# Varying a nanobody against a STAS domain-containing protein

The target was a STAS domain-containing protein from Gammaproteobacteria.

Target sequence: MSISSDLNNNALVIHIEEEFNFHCQAEFRQAYEEKIQSDTSGITIDFLRTRYIDSASLGMMLILREYVGKHCQAQENRIELVNCTRDVIEILRVTNFEKLFLLK

Starting nanobody, numbered sequentially along the chain: EVQLVESGGGTVQPGGSLRLSCEVSGTNFREDPVGWDRQAPGKQRELVATIFPLGIKLYADSVKGRFAISRDKDKNTVYLEMNNLKPEDTAVYYCDVIYRPSGSRYFTKSWGQGTQVTVSS

Folding the sequences together gives this model.
Amino acid sequence: MSISSDLNNNALVIHIEEEFNFHCQAEFRQAYEEKIQSDTSGITIDFLRTRYIDSASLGMMLILREYVGKHCQAQENRIELVNCTRDVIEILRVTNFEKLFLLK
Amino acid sequence: EVQLVESGGGTVQPGGSLRLSCEVSGTNFREDPVGWDRQAPGKQRELVATIFPLGIKLYADSVKGRFAISRDKDKNTVYLEMNNLKPEDTAVYYCDVIYRPSGSRYFTKSWGQGTQVTVSS
Repeated sequence: MSISSDLNNNALVIHIEEEFNFHCQAEFRQAYEEKIQSDTSGITIDFLRTRYIDSASLGMMLILREYVGKHCQAQENRIELVNCTRDVIEILRVTNFEKLFLLK
Repeated sequence: EVQLVESGGGTVQPGGSLRLSCEVSGTNFREDPVGWDRQAPGKQRELVATIFPLGIKLYADSVKGRFAISRDKDKNTVYLEMNNLKPEDTAVYYCDVIYRPSGSRYFTKSWGQGTQVTVSS
């Protein structure tokens, strides 16, 4: 399991793997908690490789949103979700996540 | 087959309280997100509150601090405690579950028949 992240020019990108599920909890938390700084101004979650999301991973995204709102300049309502497959987009719509995140 | 049975709606004065209940069957209740949507006359259905795995709770901004969602996994029941009710909370409240149907890669959302909540003097 290999959630990774890169912080460049005050923008954090978190790269999700093929399955985003309950077992990713610690890795996902670590990927942003270790890298977010007070001047971090952009947060992106990259679903390029992602084929599966479970309901627990949606909760983990909400935890990230709360963390961003408390710890940096990035706005919690402007976290970007990129490279989502149709399946992932459908899940996000069913859960009303398109109102909480920016789907690109 | 997914079934959702709401109860607890009614008429209450502004500032009052109600507790909604919903018994959910036909899903993996312990792991599936469950919650409440509402629809006021002439408005689109909107999320009110959802409880996710790990106890993660999502609330609409308009109800934060006034509404509390909880669930009893042993009774397959989700609750919405509504406090300090305002006229703008008047709506049909729908219990919902987000689940993956057998053989599907997709999540879908099912609603119950709804229970009316009316806030008026």

Nothing here was measured experimentally; all structures and binding effects were computational predictions.

## The CDR loops around target S55

Trial 1 combined E31L and I98L. Binder E31, in CDR1, made a backbone hydrogen bond to target S55, while I98, in CDR3, rested against target T95. The pair was predicted to be detrimental to binding. No reliable binding geometry emerged, so the cause was unclear, and the starting design remained the incumbent, the best so far.

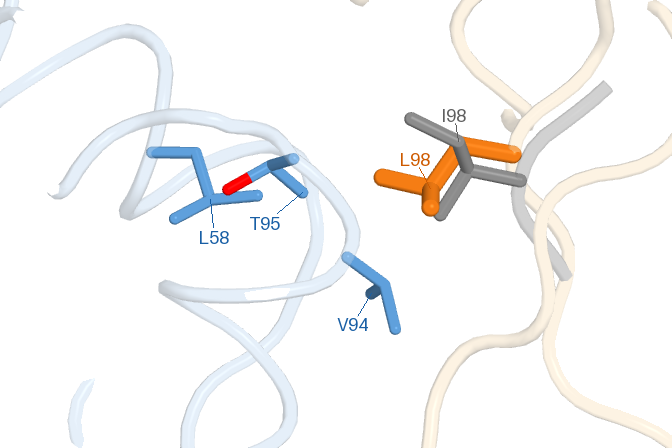
I98L near target L58, V94 and T95, with the old side chain in gray, the new one in orange and target residues in blue. Dashes in these pictures mark polar contacts in a single prediction; only those that persist from model to model count as bonds in the text.

Trial 2 tried E31H with two CDR2 substitutions, F52M and L58M. Binder F52 lay against target L58, L62 and F97, and the binder's own L58 met target L62 and L100. Predicted association deteriorated sharply, leaving the complex uncertain. Flexible methionines may have filled this hydrophobic patch less well.

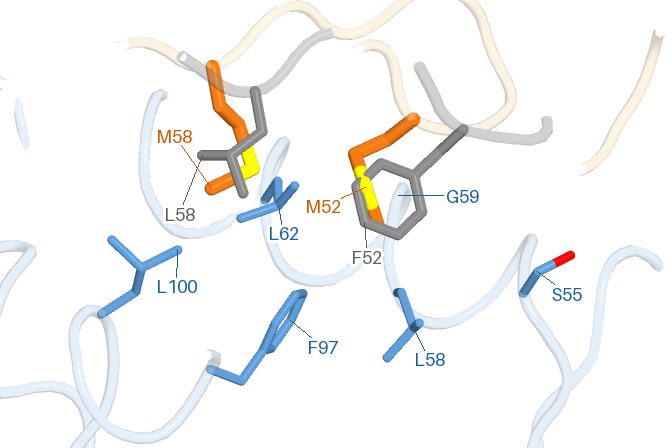
F52M and L58M beside target S55, L58, G59, L62, F97 and L100.

Trial 3 made E31D, L54Y and Y106W. Binder L54, in CDR2, touched target Q25, and Y106, in CDR3, leaned on target D87 and hydrogen-bonded to it. The modelled binder became less sticky and could not be placed reliably. Losing the tyrosine hydroxyl at 106 was one possible cost among several.

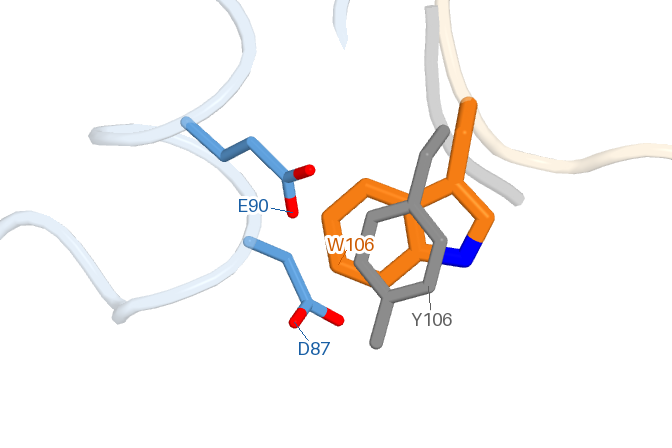
Y106W beside target D87 and E90.

## CDR3 and the target's helices

Trial 4 paired F107P and K109D in CDR3. Binder F107 covered target D54, S55 and I91, while K109 grazed target V94 and N96. The computed outcome was a large loss, with no dependable docking arrangement. Proline offers less hydrophobic surface and constrains the backbone, though the charge reversal could also have hurt.

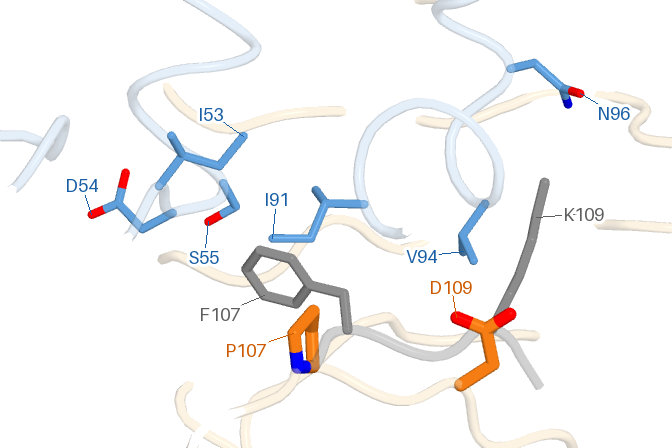
F107P and K109D near target I53, D54, S55, I91, V94 and N96.

Trial 5 brought together E31Y and I56L. Binder I56, in CDR2, sat on the helix carrying target G59, L62 and I63. These substitutions were predicted to be strongly detrimental. The binder's position was unresolved, so the bulky tyrosine and the shifted branching at 56 both remained suspects.

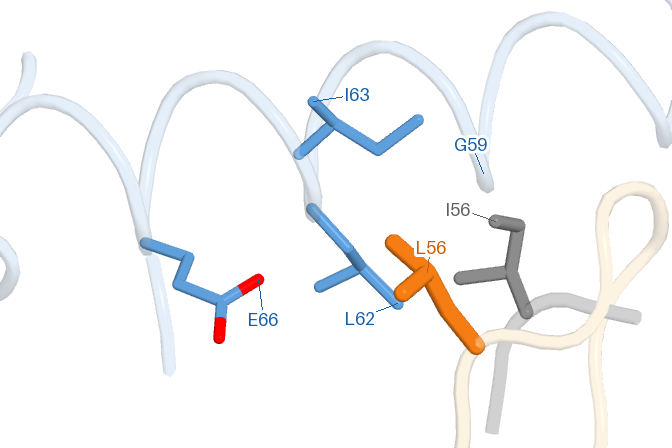
I56L against target G59, L62, I63 and E66.

Trial 6 tested L58F and F107K, replacing the binder leucine beside target L62 and L100 and the ring over target D54, S55 and I91. Association appeared to deteriorate in the prediction, which gave no trustworthy complex. Lysine's charge may have suited I91 poorly, or phenylalanine may have crowded the leucines.

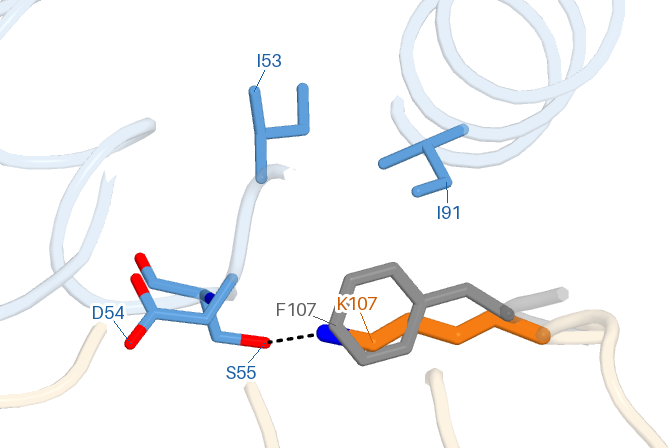
F107K near target I53, D54, S55 and I91.

## Target Q25, D87 and their neighbours

Trial 7 combined E31L and L54F, at the binder positions touching target S55 and Q25, respectively. They made the modelled binder stickier, and both entered the incumbent. F54 spread across target F22, Q25, A56, G59, M60 and I63, while L31 only brushed S55. Binder I56 lost target G59, and binder L58 lost target L100. The ring's broad hydrophobic contact was the likeliest benefit. Since E31L was tolerated here, suspicion for trial 1 shifted toward I98L.

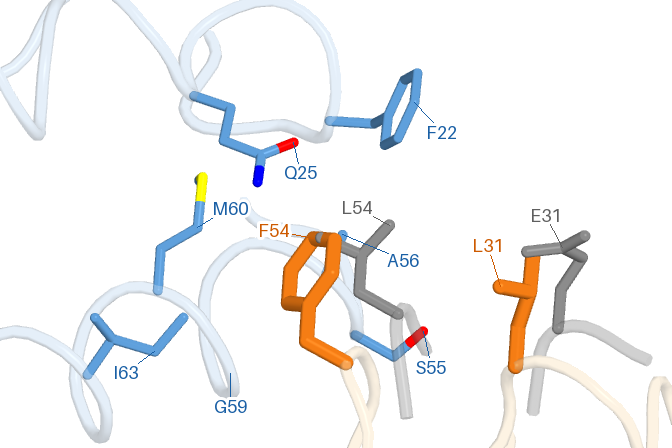
L54F and E31L near target F22, Q25, S55, A56, G59, M60 and I63.

Trial 8 made Y106R and T108V in CDR3. Binder Y106 now contacted target E90 as well as D87, and T108 skimmed target V94. The predicted outcome was a gain, and both substitutions were kept. R106 formed salt bridges with D87 and E90, whereas V108 stayed peripheral. Placing a positive charge beside these acids plausibly helped.

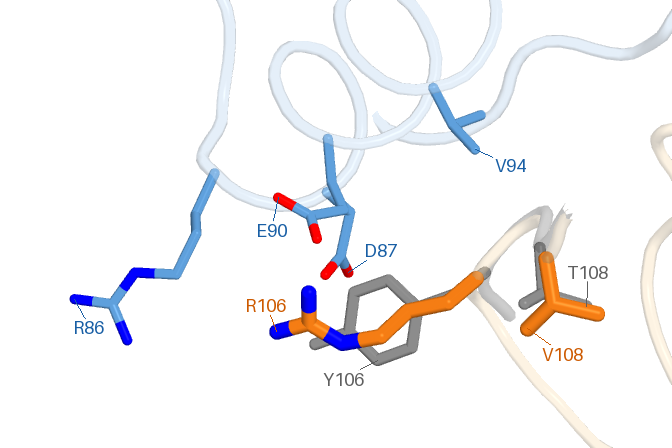
Y106R and T108V near target R86, D87, E90 and V94.

Trial 9 paired I56P with R100T. Binder I56 touched target L62 and I63, while R100, in CDR3, lay along target Y52 and hydrogen-bonded to the backbone of I53. The combination was predicted to harm binding and was dropped. P56 kept the helix contacts, but T100 hardly reached Y52, and binder I98 lost target V94. Fresh contacts with target S55 and L58 apparently did not compensate in this setting.

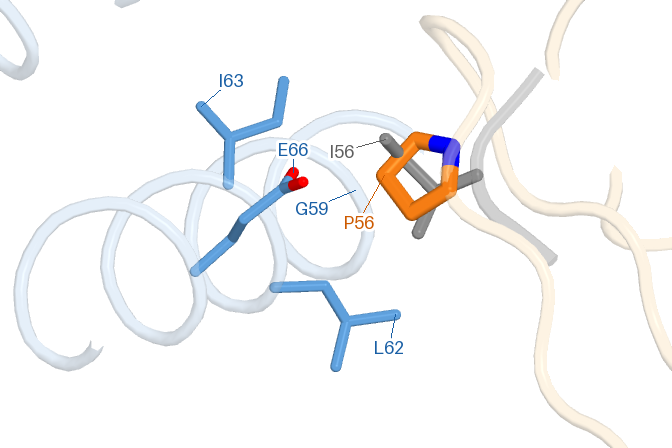
I56P beside target G59, L62, I63 and E66.

## CDR2 and the helix beginning near target S55

Trial 10 tried P53L and R105Q. Binder P53, in CDR2, nestled against target S55 and A56, and R105, in CDR3, formed a salt bridge with target D87. Computed association deteriorated greatly. L53 retained only A56, and Q105 merely grazed target Y52. Losing either proline's compact fit or arginine's charge could have been responsible.

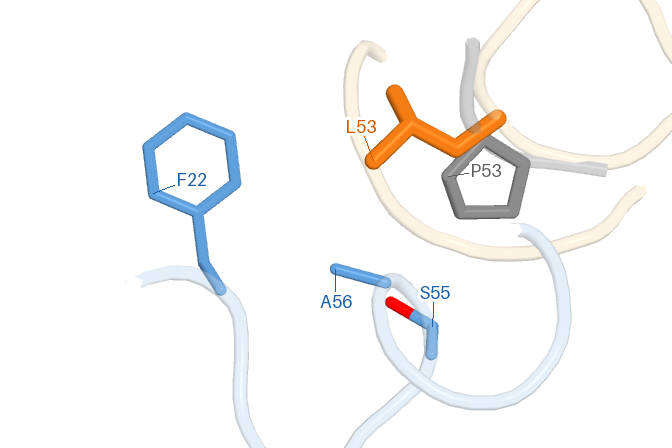
P53L near target F22, S55 and A56.

Trial 11 made L31Q, F54T and R105N. Binder L31 brushed target S55, F54 covered the patch around target F22 and M60, and R105 paired with target D87. The binder was predicted to be far less sticky, and its placement was uncertain. Shrinking a hydrophobic anchor while removing a salt bridge was a plausible explanation.

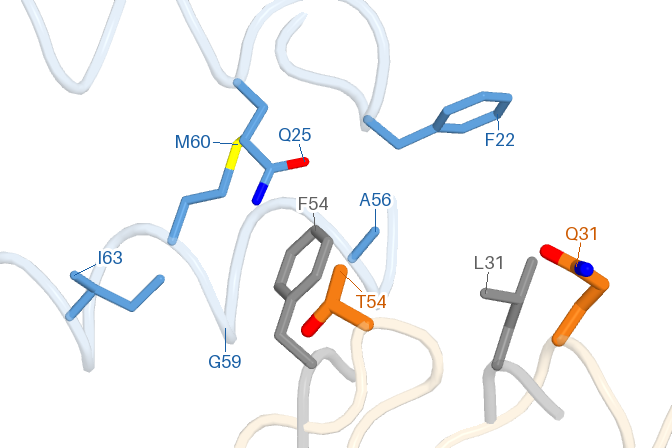
F54T and L31Q near target F22, Q25, A56, G59, M60 and I63.

Trial 12 combined F52L and R106Y. Binder F52 contacted target L58, L62, T95 and F97, and R106 bridged target D87 and E90. The modelled result was a heavy loss, without a credible complex. Tyrosine had served at 106 in earlier incumbents, so the missing ring at 52 seemed the stronger suspect, echoing trial 2.

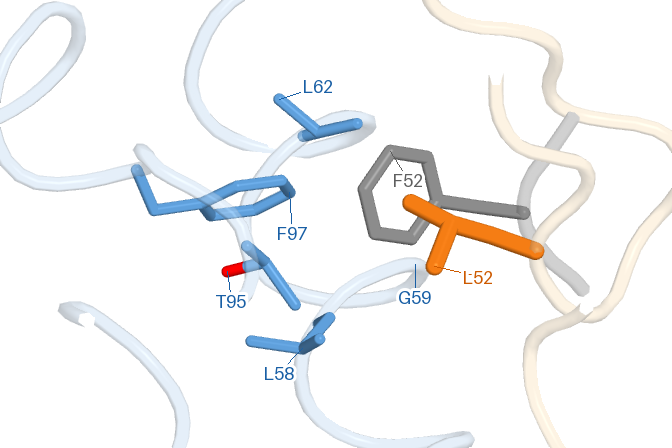
F52L among target L58, G59, L62, T95 and F97.

Trial 13 introduced P53S and F54S, where the binder met target S55 and A56 and the neighbouring F22 patch. The pair was predicted to be highly detrimental, and no clear binding mode remained. Small polar serines probably left this surface poorly covered and may have loosened CDR2.

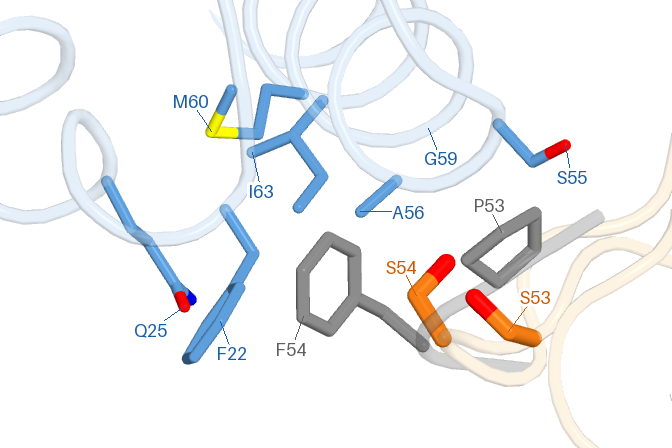
F54S and P53S near target F22, Q25, S55, A56, G59, M60 and I63.

## The surface between target F22 and I91

Trial 14 tested P33A, I56P and F107L. Binder P33, in CDR1, grazed target S55; I56 met target L62 and I63; and F107 covered target D54, S55 and I91. Predicted association improved, and all three joined the incumbent.

P56 added target G59, L107 settled against target I53, D54 and I91, and A33 stayed marginal. Elsewhere, binder L31 reached target F22, F52 reached G59, and I98 made a backbone hydrogen bond to S55. Some contacts faded, including binder R100's packing against target Y52. The smaller side chains may have let the loops reseat together, which could explain why I56P fared differently than in trial 9.

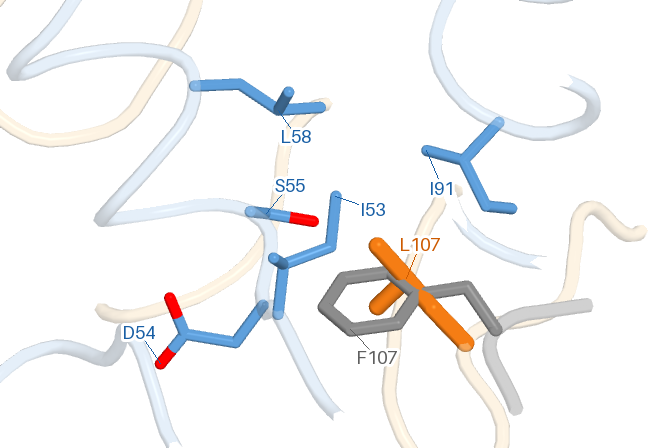
F107L near target I53, D54, S55, L58 and I91, with the old binder laid onto the new pose.

Trial 15 made L31G and A33V in CDR1, where binder L31 touched target F22 and A33 skimmed target S55. The modelled binder became much less sticky. Both new residues only brushed S55, and the F22 contact disappeared. Binder R100 regained target Y52, but I98 and R105 lost hydrogen bonds and L107 left target I53. Glycine's flexibility or valine's bulk may have unsettled the fit.

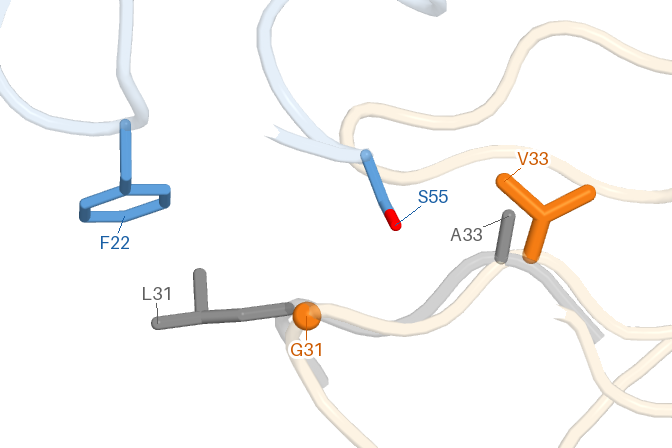
L31G and A33V near target F22 and S55.

Trial 16 combined L31E, F54L and R106L. Binder L31 and F54 both touched target F22, while R106 by now had no stable partner. The predicted outcome was a wash, so the incumbent stood. E31 grazed target S55, L54 held F22, Q25 and M60 but gave up A56 and I63, and L106 lay against target Y52 and D87. Gains and losses may have cancelled, and leucine at 54 appeared workable in this setting.

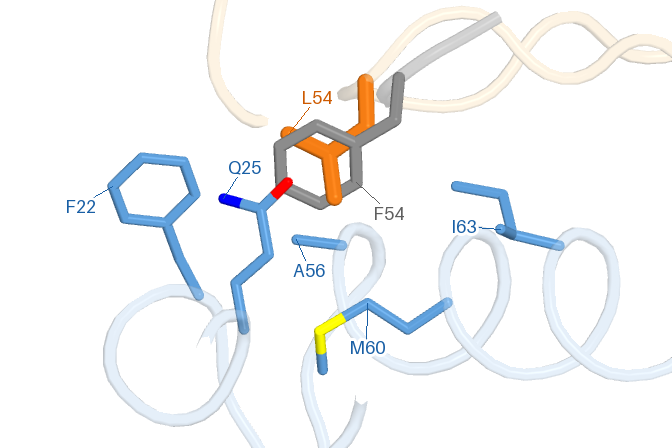
F54L beside target F22, Q25, A56, M60 and I63.

## The loops carrying target E19 and Y52

Trial 17 paired R30S and R100T. Binder R30, in CDR1, made no lasting target contact, and R100 only skimmed target E19, Y52, I53 and D54. The substitutions were predicted to be beneficial, and both were carried forward. S30 remained off the interface and T100 grazed D54, but binder R105 gained a salt bridge with E19. Shortening residue 100 may have made room for it. Unlike in trial 9, R100 had no firm contacts to lose.

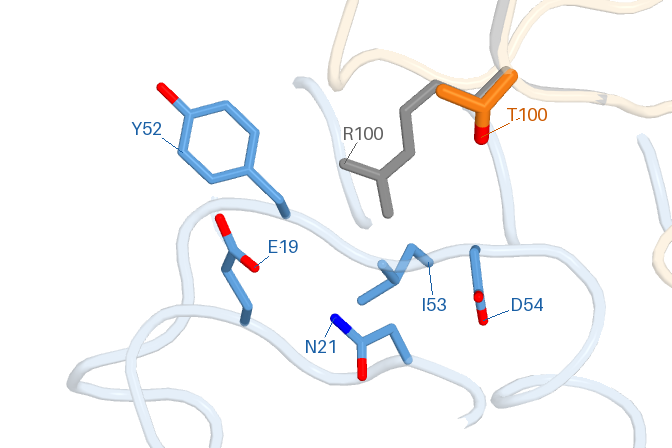
R100T near target E19, N21, Y52, I53 and D54.

Trial 18 tried D32R, T100V and R105S. Binder D32, in CDR1, brushed target S55, and T100 brushed D54. R105 paired with target E19 and both leaned on and hydrogen-bonded to Y52. Computed association deteriorated severely. R32 and V100 stayed marginal, and S105 touched Y52 without either polar interaction, despite new binder contacts with S55. Losing arginine at 105 was the likeliest cause, consistent with trials 10 and 11, though it was never tested alone.

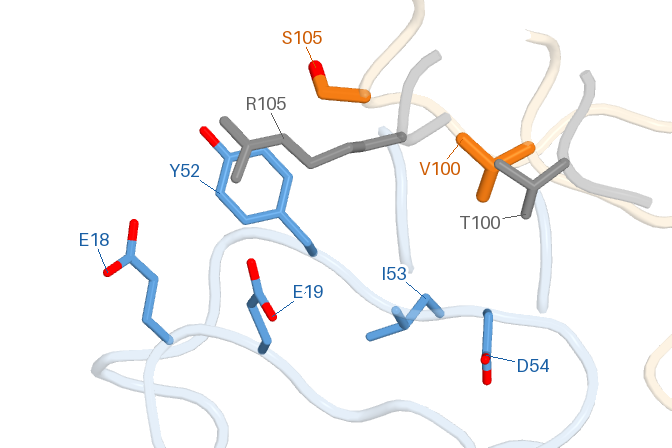
R105S and T100V near target E18, E19, Y52, I53 and D54.

## The whole interface

The best design came from trial 17 and carried R30S, E31L, P33A, L54F, I56P, R100T, Y106R, F107L and T108V. It was predicted to bind far better than the start, with a confidently modelled interface.

Final sequence: EVQLVESGGGTVQPGGSLRLSCEVSGTNFSLDAVGWDRQAPGKQRELVATIFPFGPKLYADSVKGRFAISRDKDKNTVYLEMNNLKPEDTAVYYCDVIYTPSGSRRLVKSWGQGTQVTVSS

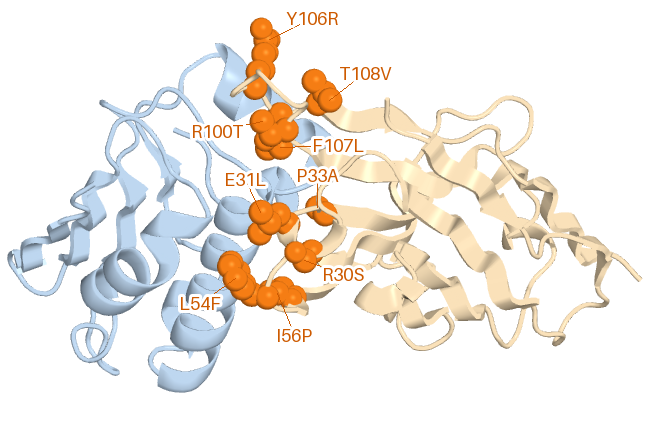
The final complex, with the target in pale blue, the binder in pale orange and side chains that differ from the start as orange spheres.

The predictions favored a hydrophobic CDR2 over the target's helices. That meant binder F52 against target L58, G59, L62 and F97, a compact P53 against S55 and A56, and phenylalanine, or possibly leucine, at 54 over F22 and M60. Binder P56 and L58 extended this cover toward target I63 and L100. Around it, binder L31 met target F22, L107 met I53 and I91, and framework L47 met T95 and N96.

At the edges, the predictions favored binder R105 beside target E19 and Y52, with the more replaceable R106 near D87. Binder I98 and K109 added hydrogen bonds to target S55 and V94, and threonine suited position 100 once the surrounding contacts had shifted.

The predictions disfavored designs that removed the ring at binder position 52, replaced P53 or R105, or put small polar residues at 54, proline or lysine at 107, or glycine at 31 alongside valine at 33. Every trial changed several residues, so these preferences were inferences from combinations.